Side-chain swaps in a nanobody against a LytTR-type domain

The target was a bacterial HTH LytTR-type domain-containing protein.

Target sequence: MGNVLDIPRAPVTTVTGLRPRVHRRPRVSRVVARRNKSLVFLDPKKIWAFEAADRLTFVHSREGRFAIDLSLAAIEASFGRALFRVHRNWVVNLAYVKELERVMGGTSLTIGGDLERGEQTIRAPVSHDRAKALRNVLLKNATGLRNL

Starting nanobody, numbered sequentially along its chain: QVQLVESGGGLVQAGGSLRLSCAVSGRTFVFTSVGWFRQAPGKEREFVATINIDKGSTLYADSVKGRFTISRDTAKNMVFLQMNSLKIEDTALYYCAVSSYTITSTANVDRFYSYWGQGTQVTVSS

All structures were predictions, and effects on binding were computed from them rather than measured.

The first mutant carried F112N, in CDR3 of the nanobody, where Phe112 had rested against the target's Glu63, Gly64 and Gln120. Once this swap was introduced, the binder was predicted to become much weaker than the starting design, which remained the baseline. The mutant could not be placed reliably on the target. A small amide was probably a poor substitute for a broad ring.

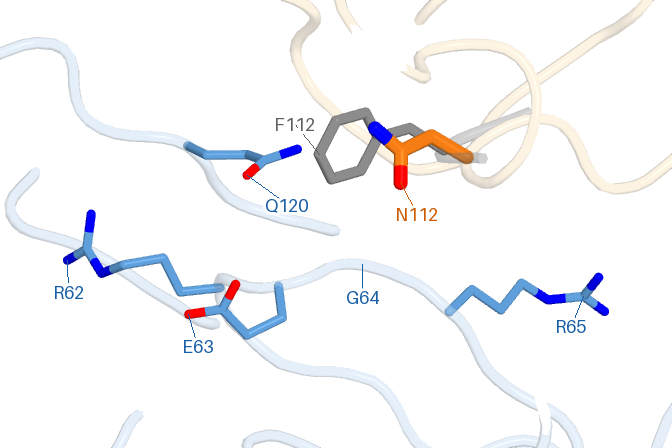
F112N near target Glu63, Gly64 and Gln120, with the old side chain gray, the new one orange and target residues blue. The close-ups each come from a single predicted structure, whose polar contacts are dashed; the description keeps to bonds found in a majority of the models.

Y101Q replaced a CDR3 tyrosine that touched the target's Trp48, His60, Gly64, Gln120 and Ile122 and hydrogen-bonded to His60 and the backbone of Ser61 and Gly64. Relative to the baseline, predicted binding deteriorated sharply. No dependable binding geometry emerged, perhaps because glutamine, though able to form hydrogen bonds, lacked the ring's packing surface.

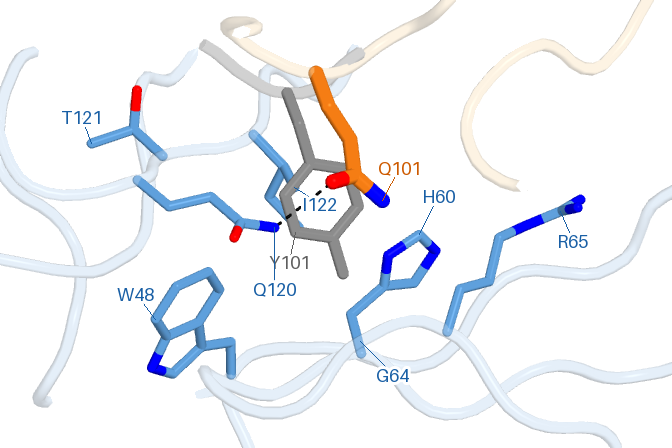
Y101Q with target Trp48, His60, Gly64 and Ile122.

In CDR2, D54I removed an aspartate that formed a salt bridge with the target's Arg123. Under this swap, the modelled interface became stronger, and the mutant became the baseline. Ile54 only grazed Arg123, but the binder's Phe29 gained a backbone hydrogen bond to that arginine. The salt bridge may have been worth little, since charged groups give up favorable contacts with water when they pair.

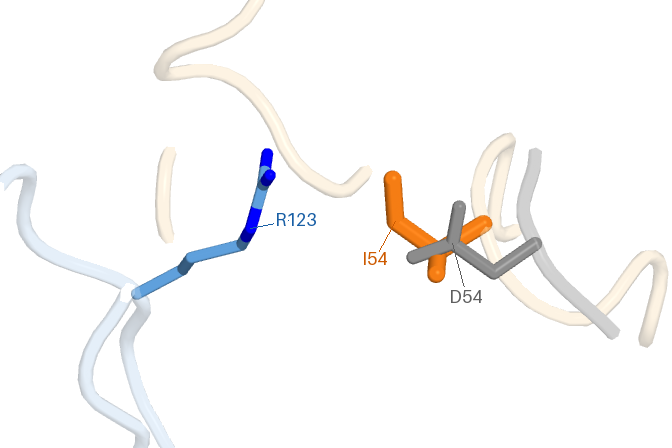
D54I beside target Arg123.

T104K changed a CDR3 threonine in light contact with the target's loop of Gly118, Glu119 and Gln120. When it was applied, computed binding went down. The lysine lay against Gly118 and formed no salt bridge with Glu119, so its length and charge apparently earned little.

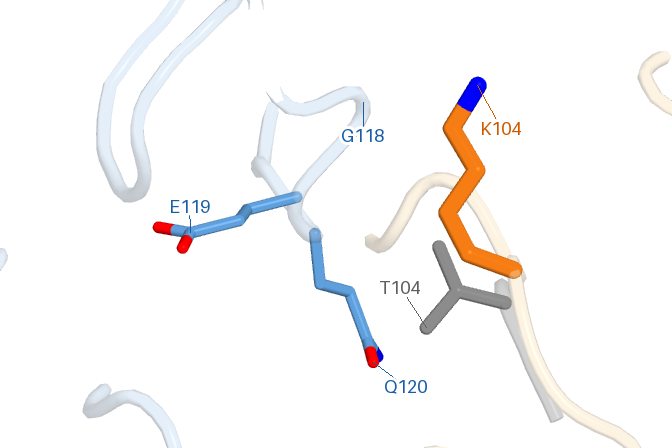
T104K with target Gly118, Glu119 and Gln120.

Y101F took away the hydroxyl of the binder's Tyr101, which was hydrogen-bonded to the target's His60, Ser61 and Gly64. With this swap, the binder was predicted to become weaker. Phenylalanine still met the target's Trp48, Gly64, Gln120 and Ile122, but those hydrogen bonds vanished, as did the one from the binder's Phe29 to Arg123. Ring packing alone seemed insufficient.

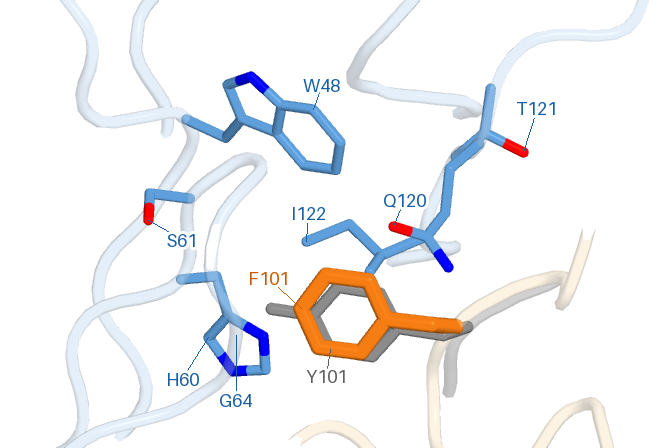
Y101F with target Trp48, His60, Ser61 and Gly64.

F112S put serine in place of the ring lying on the target's Glu63, Gly64 and Gln120. Against the baseline, predicted binding deteriorated greatly. Serine hardly reached Gly64 and Gln120. The binder's Arg111 gained contact with target Phe66 but lost its salt bridge to Glu63, and the binder's Thr102 lost its backbone hydrogen bond to Gln120. The ring may therefore have helped position its neighbors.

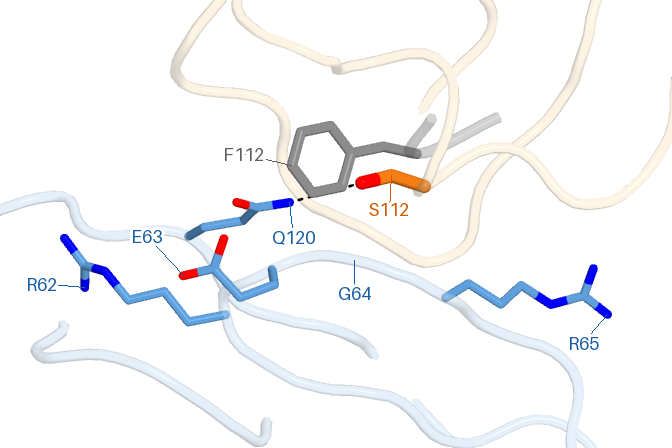
F112S with target Glu63, Gly64 and Gln120.

F112K exchanged the same ring, over the same target residues, for a long, charged chain. Under this swap, the interface was expected to become much weaker. Lysine reached Gly64 and Gln120 and hydrogen-bonded to the latter, yet the binder's Arg111 and Thr102 changed contacts just as they had with serine. Reach evidently did not replace a flat, rigid shape.

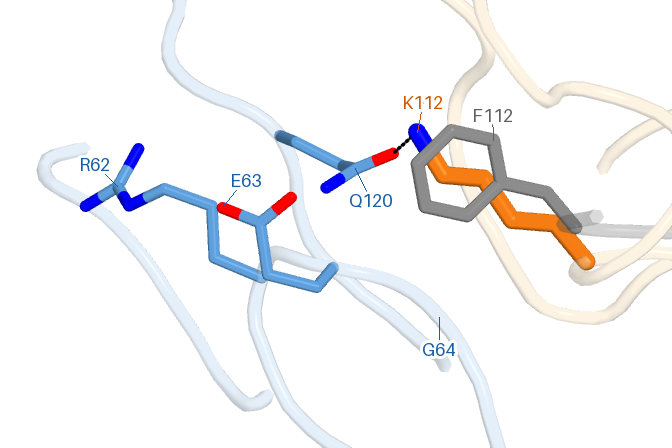
F112K with target Glu63, Gly64 and Gln120.

S100Q lengthened a CDR3 residue whose backbone was hydrogen-bonded to that of the target's Arg123. When it was applied, computed binding went up substantially, and this mutant became the baseline. Gln100 formed hydrogen bonds with the target's Glu51 and Arg65, probably because its longer amide could both donate and accept them. This apparently outweighed the loss of the backbone bonds to Arg123 from binder positions 29 and 100, and of contacts from the binder's Val30 to Pro125 and Tyr101 to Gln120.

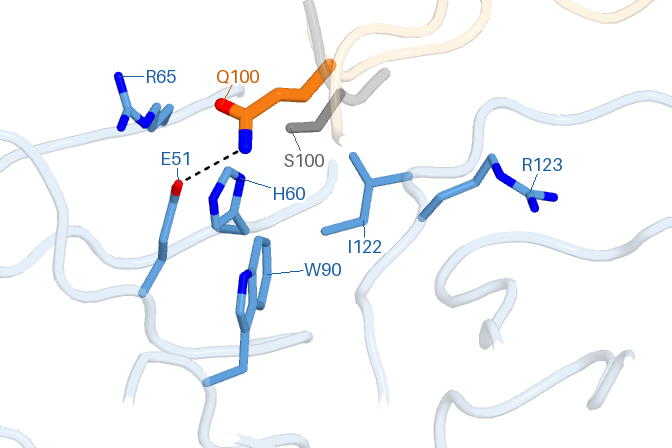
S100Q with target Glu51, Arg65 and Arg123.

Y101H altered the binder's tyrosine, which now lay against the target's Trp48, Gly64 and Ile122 with its hydrogen bonds intact. Once histidine was introduced, the predicted binder became far weaker. Its placement on the target was uncertain. The smaller, more polar ring probably could not match tyrosine's reach and packing.

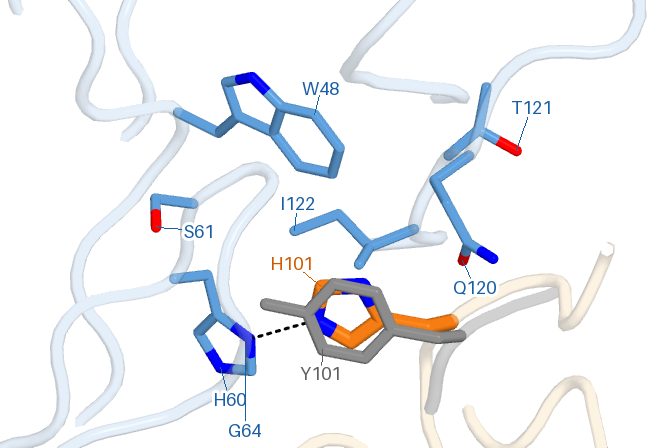
Y101H with target Trp48, His60, Gly64 and Ile122.

R111N replaced the CDR3 arginine that formed a salt bridge with the target's Glu63. Relative to the baseline, modelled binding deteriorated markedly. Asparagine touched the target's Arg35 and Phe66 and hydrogen-bonded to Arg35 and the backbone of Glu63 and Arg65, while the binder's Thr102 and Phe112 also gained contacts. However, the salt bridge was gone, along with a hydrogen bond from the binder's Tyr115 to Arg65. The new contacts seemingly could not repay these losses.

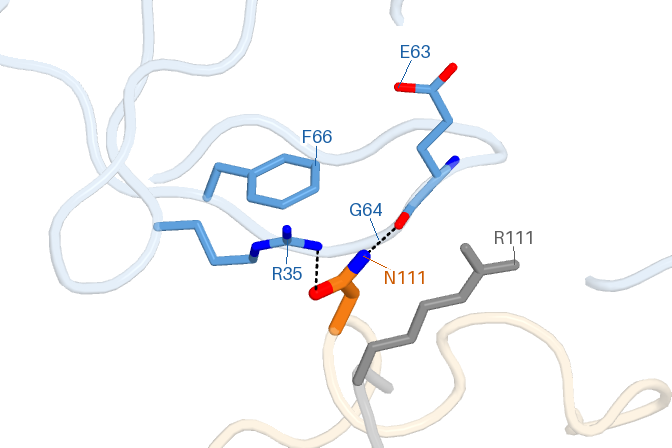
R111N with target Arg35, Glu63 and Phe66.

F112Y added a hydroxyl to the binder's ring resting on the target's Gly64 and Gln120. Under this swap, the predicted interface became neither stronger nor weaker, and the baseline kept phenylalanine. Tyrosine preserved the packing and added hydrogen bonds to Gln120 and the backbone of target Arg62. Since the other replacements here had all fared badly, the aromatic ring appeared to be what mattered.

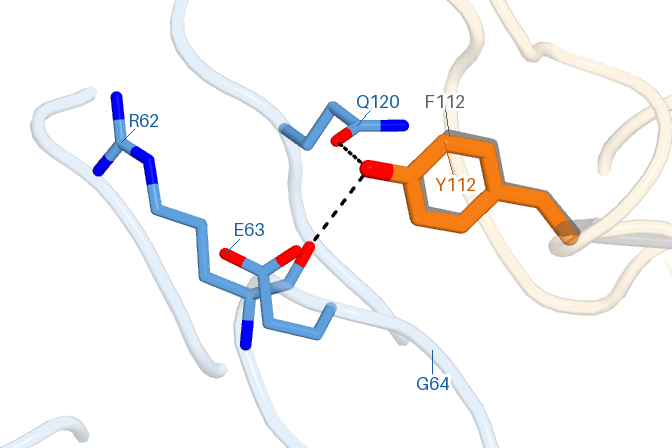
F112Y with target Arg62, Gly64 and Gln120.

Y101L substituted an aliphatic side chain for the tyrosine that met the target's Trp48, His60, Ser61, Gly64 and Ile122. When it was applied, computed binding fell steeply. No trustworthy arrangement of the complex was found. Leucine offered neither a ring nor a hydroxyl, suggesting that hydrophobicity alone did not satisfy this site.

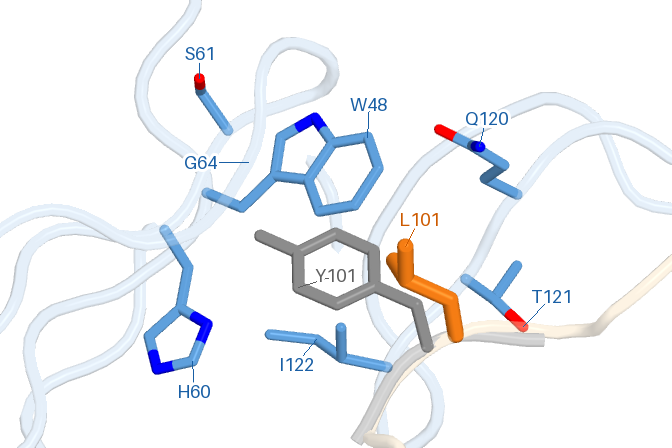
Y101L with target Trp48, His60, Gly64 and Ile122.

S114R enlarged a CDR3 serine that sat against the target's Arg65. Once it was introduced, the binder was predicted to become weaker. Arginine formed salt bridges with the target's Glu51 and Asp54 and touched Phe58 and Arg65, but brought its positive charge close to the latter. The binder's Gln100 and Tyr115 both lost their hydrogen bonds to Arg65, and Tyr115 lost its packing against target Asp54. The larger residue probably disrupted more than it added.

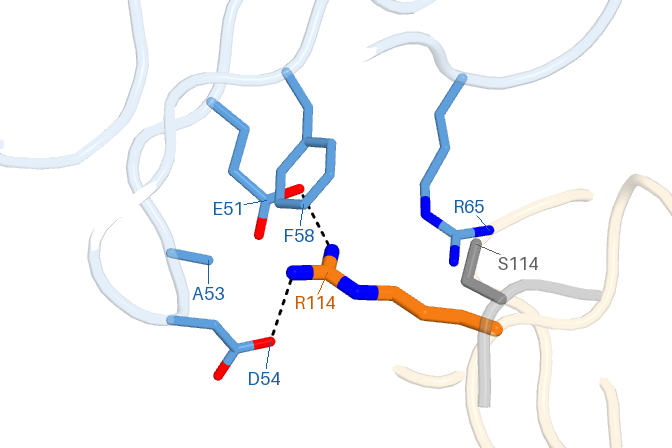
S114R with target Glu51, Asp54, Phe58 and Arg65.

In CDR1, V30G removed a side chain that only brushed the target's Arg123 and Pro125. Relative to the baseline, predicted binding improved, and the swap was carried forward. Glycine made only faint contact with Arg123, but the binder's neighboring Phe29 gained packing against the target's Ser108 and Ala124. Extra room or backbone flexibility may have let that ring settle.

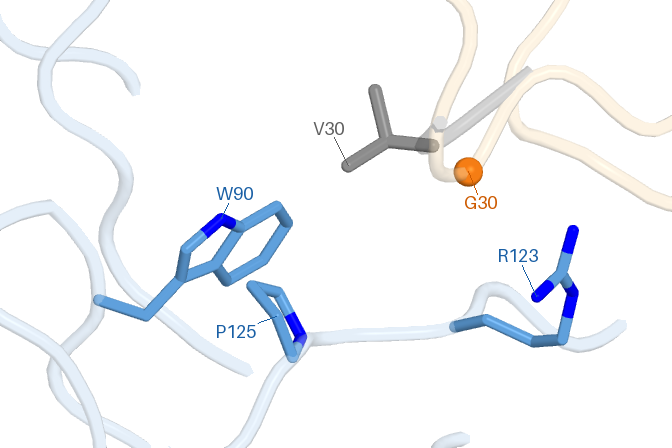
V30G with target Arg123 and Pro125.

Y101H was then tried on this baseline, where the binder's Tyr101 still touched the target's Trp48, Gly64 and Ile122 and bonded to His60, Ser61 and Gly64. Under the swap, the modelled interface became much weaker. This time histidine could be placed, retaining the packing and hydrogen-bonding to His60 and Gln120. It missed the backbone of Ser61 and Gly64, however, and the binder's Thr102 and Thr104 lost their contacts with Gln120. Its shorter reach was again a likely cause.

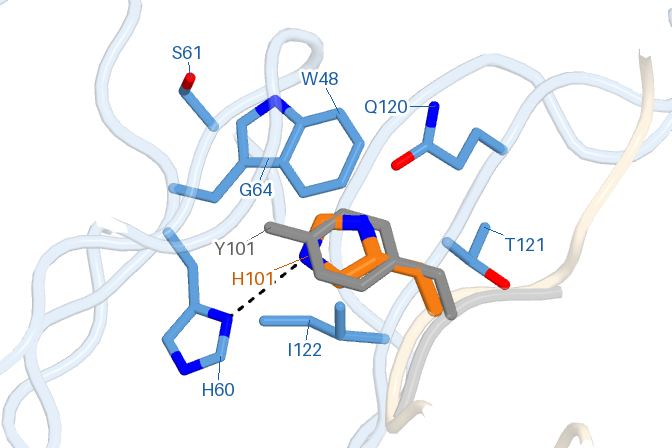
Y101H with target His60, Ser61, Gly64 and Gln120.

S114F placed a ring where the binder's serine met the target's Arg65. When it was applied, computed binding went down. Phenylalanine simply lay against Arg65, while the binder's Arg111 came close to the like-charged target Arg35. Together with S114R, this suggested that bulk here disturbed nearby residues.

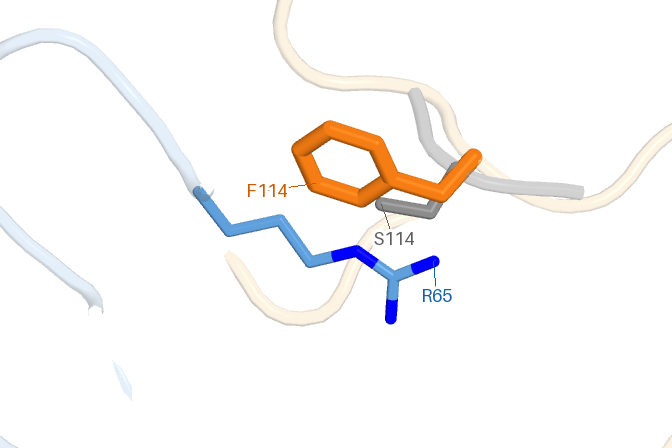
S114F beside target Arg65.

F29M replaced the CDR1 ring that lay against the target's Ser108, Ala124 and Pro125. With methionine in place, the binder was predicted to become weaker. Only the Pro125 contact survived, presumably because a narrow, flexible chain covered less of this patch.

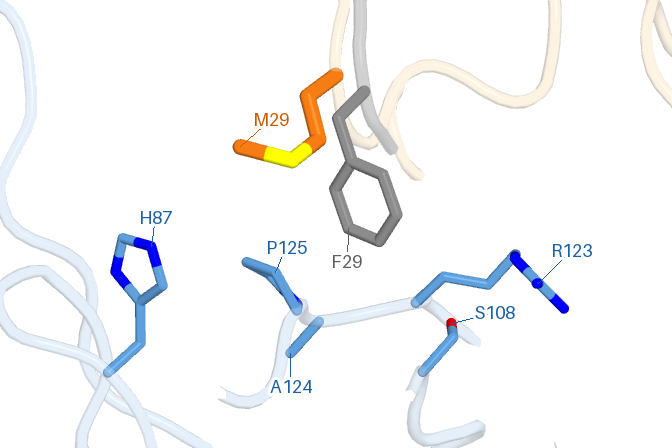
F29M with target Ser108, Ala124 and Pro125.

The best design thus combined V30G, D54I and S100Q. Its interface was modelled with confidence, and its predicted binding was far better than that of the start.

Final sequence: QVQLVESGGGLVQAGGSLRLSCAVSGRTFGFTSVGWFRQAPGKEREFVATINIIKGSTLYADSVKGRFTISRDTAKNMVFLQMNSLKIEDTALYYCAVSQYTITSTANVDRFYSYWGQGTQVTVSS

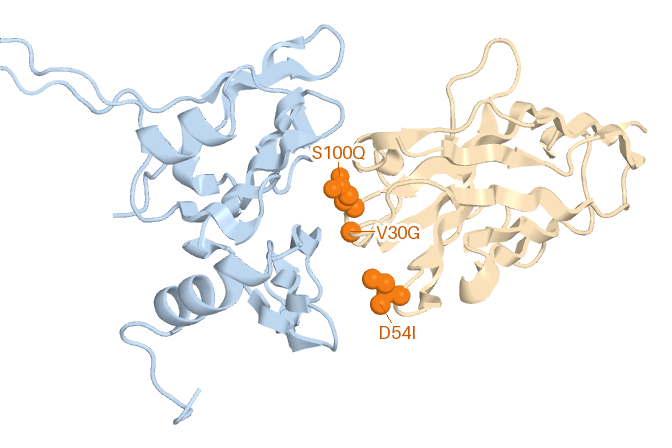
The final complex, with the target pale blue, the binder pale orange and side chains differing from the start as orange spheres.

Overall, the predictions favored an interface carried by the binder's CDR3. Position 101 needed tyrosine, with a ring against the target's Trp48 and Ile122 and a hydroxyl for the His60, Ser61 and Gly64 site. Position 112 needed phenylalanine or tyrosine over target Gly64 and Gln120. Glutamine at 100 reached target Glu51, arginine at 111 paired with Glu63, and Thr102, never swapped, bonded to Gln120 and Thr121. Outside CDR3, the models preferred phenylalanine at 29, glycine beside it, and isoleucine over aspartate at 54. They disfavored non-aromatic residues at 112, lysine at 104 and bulk at 114, and gave little reason to add polar contacts at the expense of those CDR3 already made.